# Changing the side chains of a minibinder against a bacterial tyrosine phosphatase

The target is a protein-tyrosine-phosphatase from Pseudomonadota.

Target sequence: MLERILIVCIGNICRSPSAQALMSEALSHDKRTVRIDSAGLAARVGLPMEPTARAVLLEHRHRPPTHRACQLERSMLQQADLVLVMERQHLDSIYRIAPEARGKTFLLGKWQDEAEIQDPFRRDRTAFEQAYRQIRTAVEAWTVRLSH

Starting binder sequence: SPERIRAKAKAIIDIRFGTGEPPELAKRFEKNRNKAVDALIEFNREVLEASADGELSDEERERRLDEIRRKYDRAMAKYARKAEREKRKLRRQ

Co-folded model of the target and the binder:
Amino acid sequence: MLERILIVCIGNICRSPSAQALMSEALSHDKRTVRIDSAGLAARVGLPMEPTARAVLLEHRHRPPTHRACQLERSMLQQADLVLVMERQHLDSIYRIAPEARGKTFLLGKWQDEAEIQDPFRRDRTAFEQAYRQIRTAVEAWTVRLSH
Amino acid sequence: SPERIRAKAKAIIDIRFGTGEPPELAKRFEKNRNKAVDALIEFNREVLEASADGELSDEERERRLDEIRRKYDRAMAKYARKAEREKRKLRRQ
Repeated sequence: MLERILIVCIGNICRSPSAQALMSEALSHDKRTVRIDSAGLAARVGLPMEPTARAVLLEHRHRPPTHRACQLERSMLQQADLVLVMERQHLDSIYRIAPEARGKTFLLGKWQDEAEIQDPFRRDRTAFEQAYRQIRTAVEAWTVRLSH
Repeated sequence: SPERIRAKAKAIIDIRFGTGEPPELAKRFEKNRNKAVDALIEFNREVLEASADGELSDEERERRLDEIRRKYDRAMAKYARKAEREKRKLRRQ
């Protein structure tokens, strides 16, 4: 039974907090309590969700919770039952921080043929919209497999 | 507890192979799935042992961890290929 999910990107302001918000929303009706956290490999500690990322979520009728970026630490990886990352190079970074997490770490895009989700930070609105659509599709596939 | 560790490892292996549980597939997969679960649990143990070994230099620890990772990746690739073959047999029913 997987109860703690950790979603990781670099800054913890665009991709991972968006995925956290969407997955928490999708699993909110599950009577089993699943805790969804997010963190950054090089987090912009203390910053809220990036404004464009948040705006895209609001326009798609989500209600993202308050978010403050936090730095990924080994203990978070140890406590997680499942770790989800955005890009293949993030898998290597996870292994260097907590080698014991290798076996429970997957790409968020696993169910879309291992697709990577590129960092939209400091890019145009179209990049943020593309990342959102990829995250939404990936989270939907994960929640189907995590729900029962 | 060992039962909880194994239950979580089973869930992770089912994710890795993209397997749900139709009962027929579960029976065909049980031996292969159990071997993959055992390999995952062994991997976690070996990593913890290498990480905690005070006799290893940083370079020796990195080499040992790389060896452990490669062994695990090869085992999972083998078991994943077996799982995919069994899924193809079901699609032909």

All structures and outcomes here are computed, so any gain or loss in binding is a prediction rather than a measurement.

## Helix 2 and the target's P99 and E100

The first step changes the binder by E21->Q/S51->E/R92->A. S51, on helix 2, only grazes target R74 and P99, while E21 and R92 have no lasting contact with the target. The variant outperforms the starting design in silico and becomes the parent, the design on which further changes are made. E51 forms a salt bridge with target R74 and rests against P99, although it also approaches the like-charged E100. Q21 brushes target H148, and A92 stays clear. The longer reach at position 51 is a plausible source of the gain, but it is not tested alone.

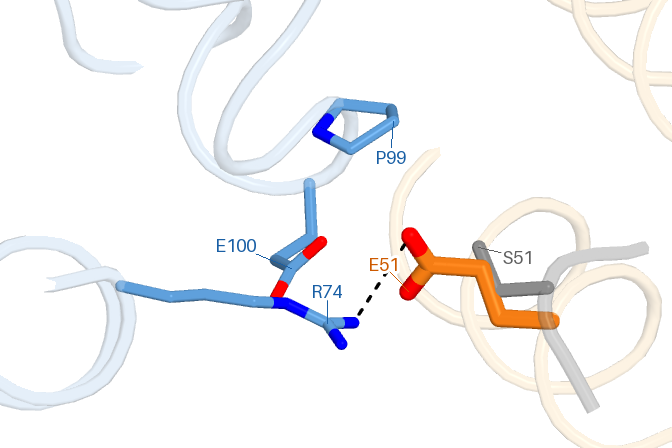
S51->E beside target R74, P99 and E100, with the old side chain in gray, the new one in orange and the target's residues in blue. Here and below, any dashes link polar atoms that lie close in one sampled model; only those that persist from model to model count as bonds in the text.

Next comes E42->A/V47->T, both on helix 2. E42 is off the interface, and V47 lies against target P99 and E100. In silico, this pair outperforms the parent, and both changes are kept. T47 touches the same residues with a similarly shaped but more polar side chain, and A42 touches none. The contacts do not explain the gain.

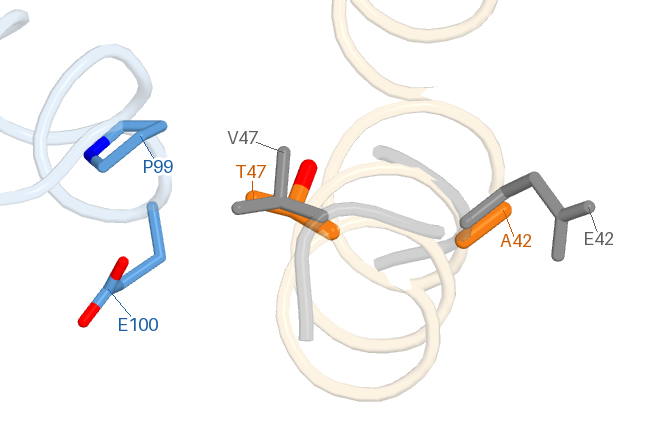
V47->T and E42->A, shown with target P99 and E100.

## Helix 1 and the loop that follows it

The third step is R16->Y/K31->E. R16, on helix 1, lies against target F106, hydrogen-bonds to the backbone of G103, and uses its own backbone to bond to K110. K31 makes no steady contact. The result underperforms the parent by a wide margin in silico. Y16 retains only the F106 contact, and binder K8 slips off target L2. Since E31 is also away from the target, the lost hydrogen bonds are the likelier cause, though the charge reversal could contribute.

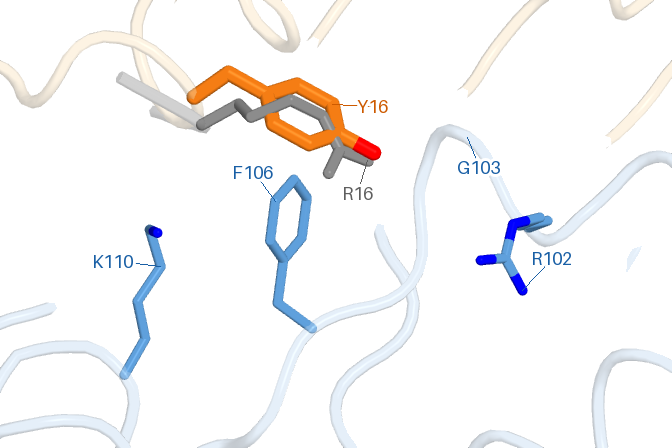
R16->Y with target R102, G103, F106 and K110.

I12->M/E51->Y/R69->W alters all three helices. I12 nestles against target L2, K104 and F106, E51 pairs with R74 beside P99, and R69 lies along the similarly charged R102. This combination heavily underperforms in silico. M12 trades target F106 for L82, Y51 touches R74 and P99 without a salt bridge, and W69 stays against R102. Binder R16 moves its hydrogen bond from target G103 to R102, while binder K8 and Y72 lose their contacts with L2 and G103, respectively. The new aromatic rings may be too bulky, and removing the charge repulsion at position 69 is not enough to compensate.

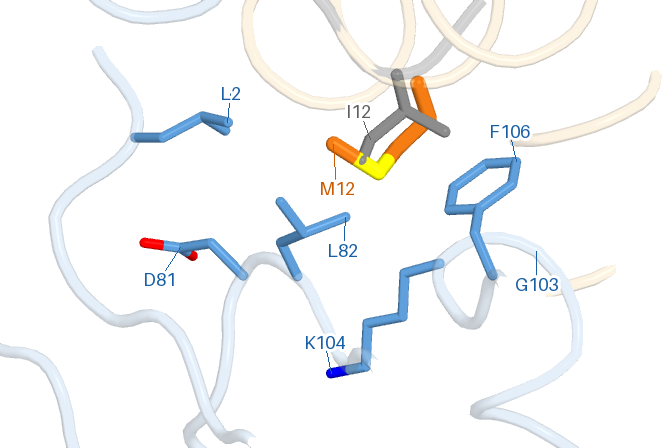
I12->M among target L2, L82, K104 and F106.

With the parent unchanged, the next step is I12->L/G18->D/E51->L. I12 and E51 have the contacts just described, and G18, in the loop after helix 1, only skims target W111. The variant outperforms its parent in silico and replaces it. D18 leans on target W111 and forms a salt bridge with R145. L12 keeps L2 and K104 but leaves F106, and L51 covers P99, giving up both the R74 bridge and the repulsion from E100. Binder Y72 and the side chain of R16 shift from target G103 to R102, and binder F43 leaves E100. The new charge pair and a nonpolar partner for the proline ring could both be helping.

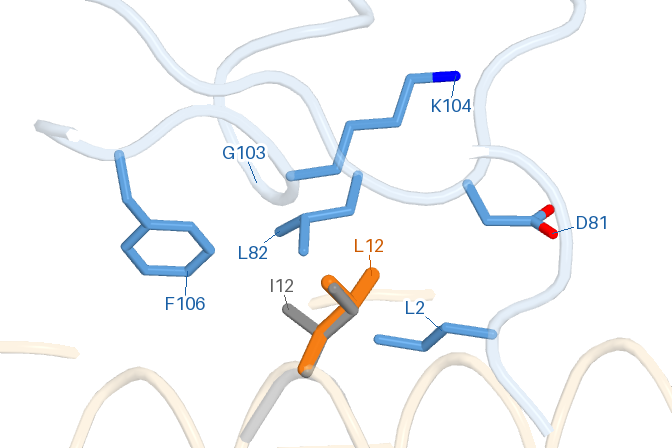
I12->L among target L2, L82, K104 and F106.

L12->I/D18->G/L51->S returns those positions to their starting residues, replacing the side chains that meet target L2 and K104, W111 and R145, and P99. In silico, it underperforms the parent. I12 regains target F106, and binder R16 and Y72 return to G103, but G18 holds nothing and S51 only grazes its neighbors. This supports the value of L12, D18 and L51 as a set, without separating their effects.

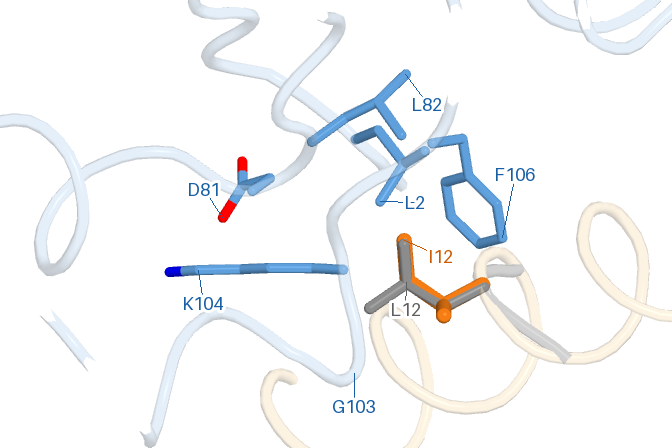
L12->I among target L2, L82, K104 and F106.

## Around the target's R102, G103 and K104

The following step is R16->E/L40->R/D73->P. R16 now bonds to the backbone of target R102 while still meeting F106 and K110. L40 sits against target G103, and D73 forms a salt bridge with R102. These changes underperform in silico. E16 keeps F106 and K110 but loses the R102 bond, P73 makes no contact, and binder Y72 also lets go of R102. New contacts, a hydrogen bond from R40 to the G103 backbone and binder L65 against target P99, do not make up for this. The weaker hold on R102 is a likely reason, and proline may also disturb helix 3.

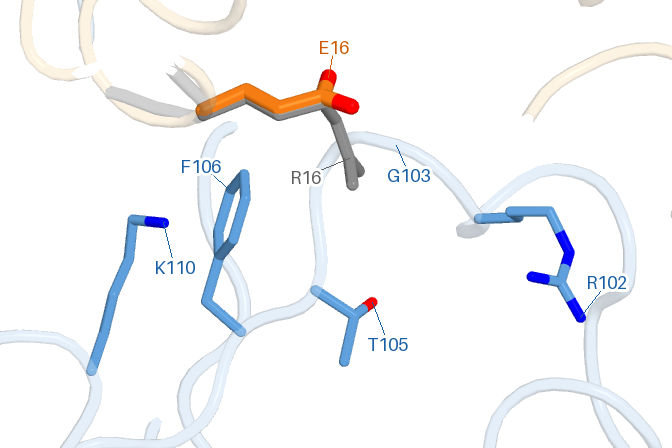
R16->E with target R102, G103, F106 and K110.

In L12->R/R16->Y/L51->S, the outgoing leucines touch target L2 and K104 (L12) and P99 (L51), and R16 spans R102, F106 and K110. The parent again stays, as the variant underperforms it in silico. R12 bonds to the backbone of target D81 but leaves L2 and brings a positive charge close to K104. Y16 lacks the R102 bond, and S51 scarcely reaches P99. Trading nonpolar contact for charge repulsion probably adds to the cost of losing R16.

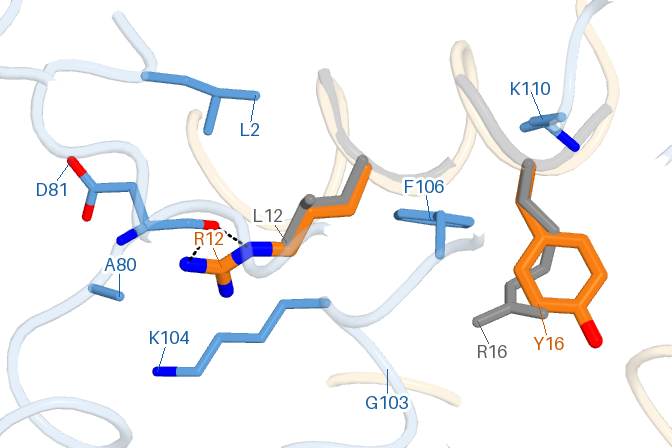
L12->R and R16->Y with target L2, D81, K104, F106 and K110.

K8->H/R16->Y/D18->Q replaces three charged residues. K8 lies against target L2 and pairs with D81, R16 bonds to R102 and K110 beside F106, and D18 meets W111 and R145. The design underperforms in silico. H8 bonds to the backbone of target D81, Y16 touches only F106, and Q18 only W111. The salt bridges to D81 and R145 are both gone, suggesting that merely polar side chains are poor substitutes for charged ones here.

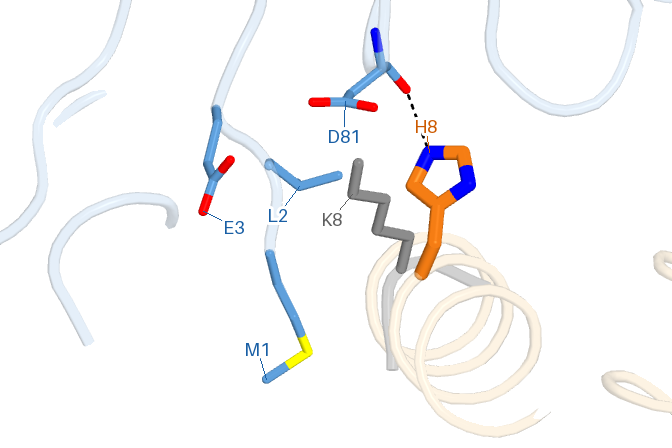
K8->H near target M1, L2, E3 and D81.

L12->W/R16->W puts tryptophans in place of the leucine against target L2 and K104 and the arginine against R102, F106 and K110. Compared with the parent, it underperforms in silico. W12 bonds to the backbone of target D81 and keeps K104 but leaves L2. W16 bonds to the G103 backbone and keeps F106 and K110. However, binder K8 loses its close fit against target L2 and D81, and binder L40 leaves G103. The large rings seem to make their contacts at their neighbors' expense.

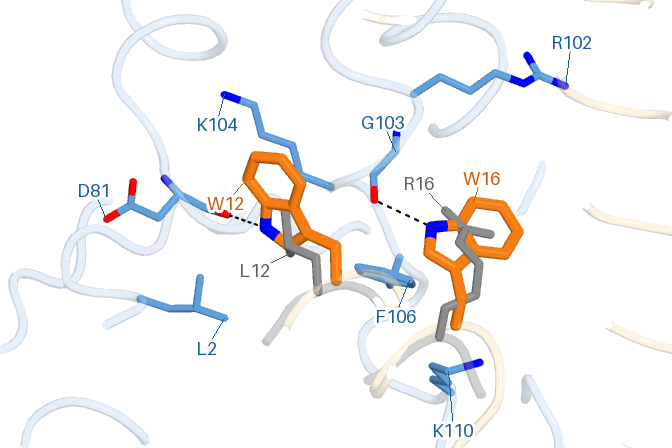
L12->W and R16->W with target L2, D81, G103, K104, F106 and K110.

Then comes R16->Y/L40->H/T47->W. R16 has its usual partners, L40 touches target G103, and T47 meets P99 and E100. Here the variant underperforms severely in silico. Y16 is left with F106 alone, H40 stays at G103, and W47 adds a hydrogen bond to E100. Meanwhile, binder L48 and L51 come away from target E100 and P99. Tryptophan may prop helix 2 off the surface, compounding the loss of R16.

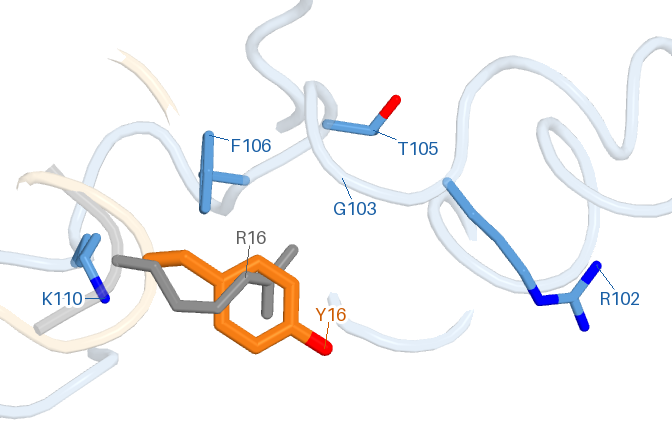
R16->Y with target R102, G103, F106 and K110.

## Helix 1 along the target's N-terminus and aromatic patch

In A7->M/A11->G/L40->K, the two alanines lie against target M1 and L2, respectively, and L40 against G103. In silico, the variant greatly underperforms the parent. The binder adopts a different pose, with M7 and G11 out of contact and K40 forming a salt bridge to target E3. The alanines may allow a close fit that neither a longer side chain nor helix-weakening glycine preserves, though the new lysine could also drive the move.

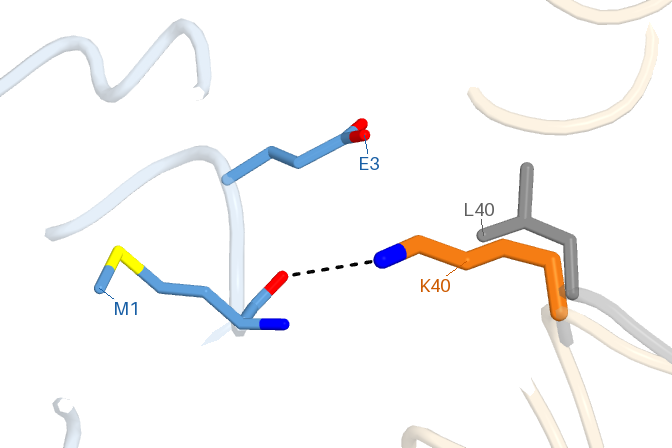
L40->K with target M1 and E3, with the parent laid onto the variant's pose.

The next changes are I15->M/R16->V/L51->F. I15 sits among target F106, K110, W111 and W142, R16 reaches R102, F106 and K110, and L51 covers P99. This set underperforms in silico by a large margin. M15 keeps target W142 but turns toward L2, L82, R145 and L146. V16 touches F106, K110 and W142 without the arginine's hydrogen bonds, and F51 meets R74 and P99. Binder K8 leaves target L2, Y72 shifts from R102 to G103, and F43 regains E100. Nonpolar contact remains plentiful, so the particular fit of I15 and the bonds of R16 probably matter more than its extent.

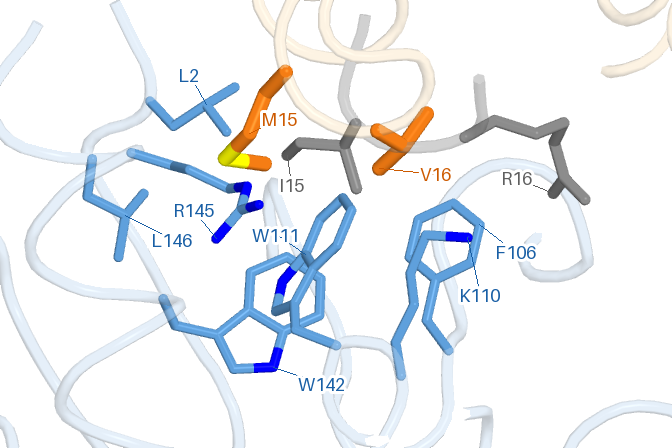
I15->M and R16->V with target L2, F106, K110, W111, W142, R145 and L146.

K8->R/L12->A/F43->R replaces the residues that meet target L2 and D81, L2 and K104, and R102, respectively. The outcome is a design that strongly underperforms in silico. It settles into another pose, where R8 still pairs with target D81 and bonds to the Q79 backbone but lies near the positive target R4. A12 touches nothing, and R43 ends up near target R32, another like charge. Removing the nonpolar bulk of L12 and F43 likely unseats the binder.

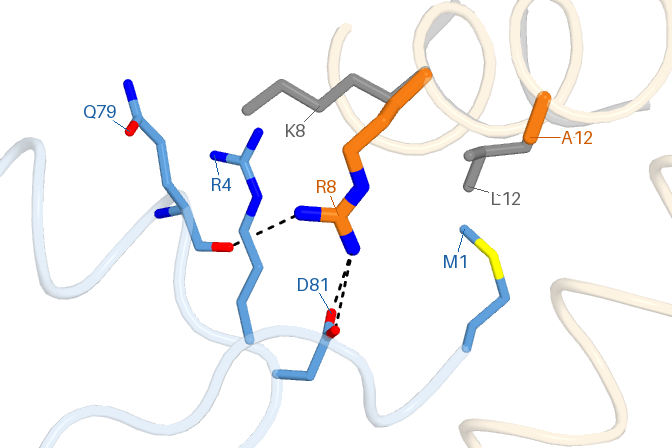
K8->R and L12->A with target M1, R4, Q79 and D81, with the parent laid onto the variant's pose.

In R4->K/I15->T/Y72->V, binder R4 starts out paired with target E3, I15 in the aromatic patch around F106, and Y72 against R102. This variant underperforms the parent by far in silico. The binder is repositioned, with K4 only brushing target Q78 and neither T15 nor V72 in steady contact. Threonine is plausibly too small and polar for the patch, although the other changes also give up contacts.

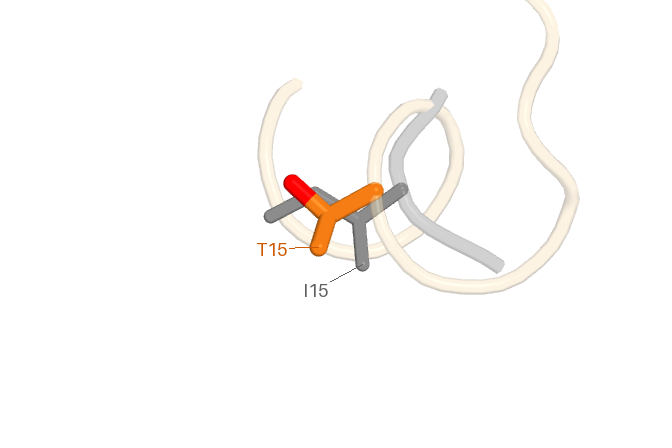
I15->T with the parent laid onto the variant's pose and no target residue close enough to draw.

I15->T/F43->L/L48->I changes that same isoleucine, along with F43 against target R102 and L48 against E100. In silico, it too underperforms drastically. No reliable placement of the binder emerges, so new contacts cannot be described. Both variants carrying T15 lose the parent's pose, which points to I15 as an anchor without proving it.

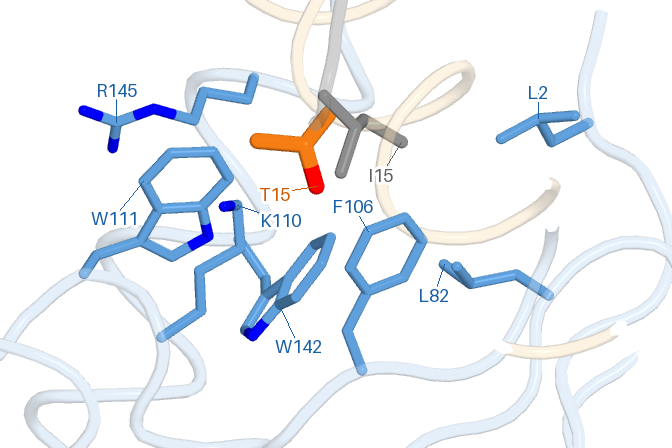
I15->T with target F106, K110, W111 and W142, with the variant laid onto the parent's pose.

## The interface as a whole

The best design is the parent made in the fifth step. It carries I12->L/G18->D/E21->Q/E42->A/V47->T/S51->L/R92->A, has a confidently predicted interface, and far outperforms the starting design in silico.

Final binder sequence: SPERIRAKAKALIDIRFDTGQPPELAKRFEKNRNKAVDALIAFNRETLEALADGELSDEERERRLDEIRRKYDRAMAKYARKAEREKRKLRAQ

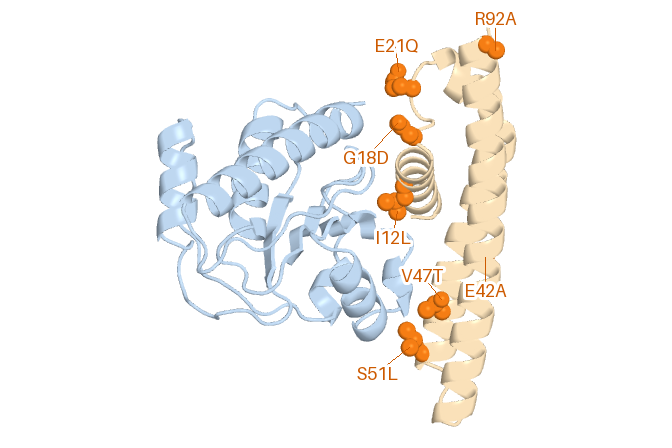
The final complex, with the target in pale blue, the binder in pale orange and the side chains that differ from the start as orange spheres.

Because every step combines changes, the preferences at single positions are inferences. On helix 1, the predictions favor small alanines at 7 and 11 against target M1 and L2, leucine at 12 beside L2 and K104, and isoleucine at 15 among F106, W111 and W142. Around this nonpolar core they favor complementary charges: binder R4 for target E3, K8 for D81, and D18 for R145. They also favor arginine at 16, which can lie along target F106 and still hydrogen-bond to the nearby backbone. Every variant that replaces it underperforms in silico.

On helices 2 and 3, the predictions favor surrounding target R102 with binder F43, Y72 and the acidic D73, and keeping L40 against G103. Target P99 and E100 appear best served by modestly sized side chains, namely T47, L48 and L51.

The predictions disfavor large aromatics at 12, 16, 47 and 51, a positive charge at 12, and neutral replacements for K8 and D18. They weigh especially against combinations that shrink the nonpolar side chains at 11, 12 or 15, all of which lose the modelled pose.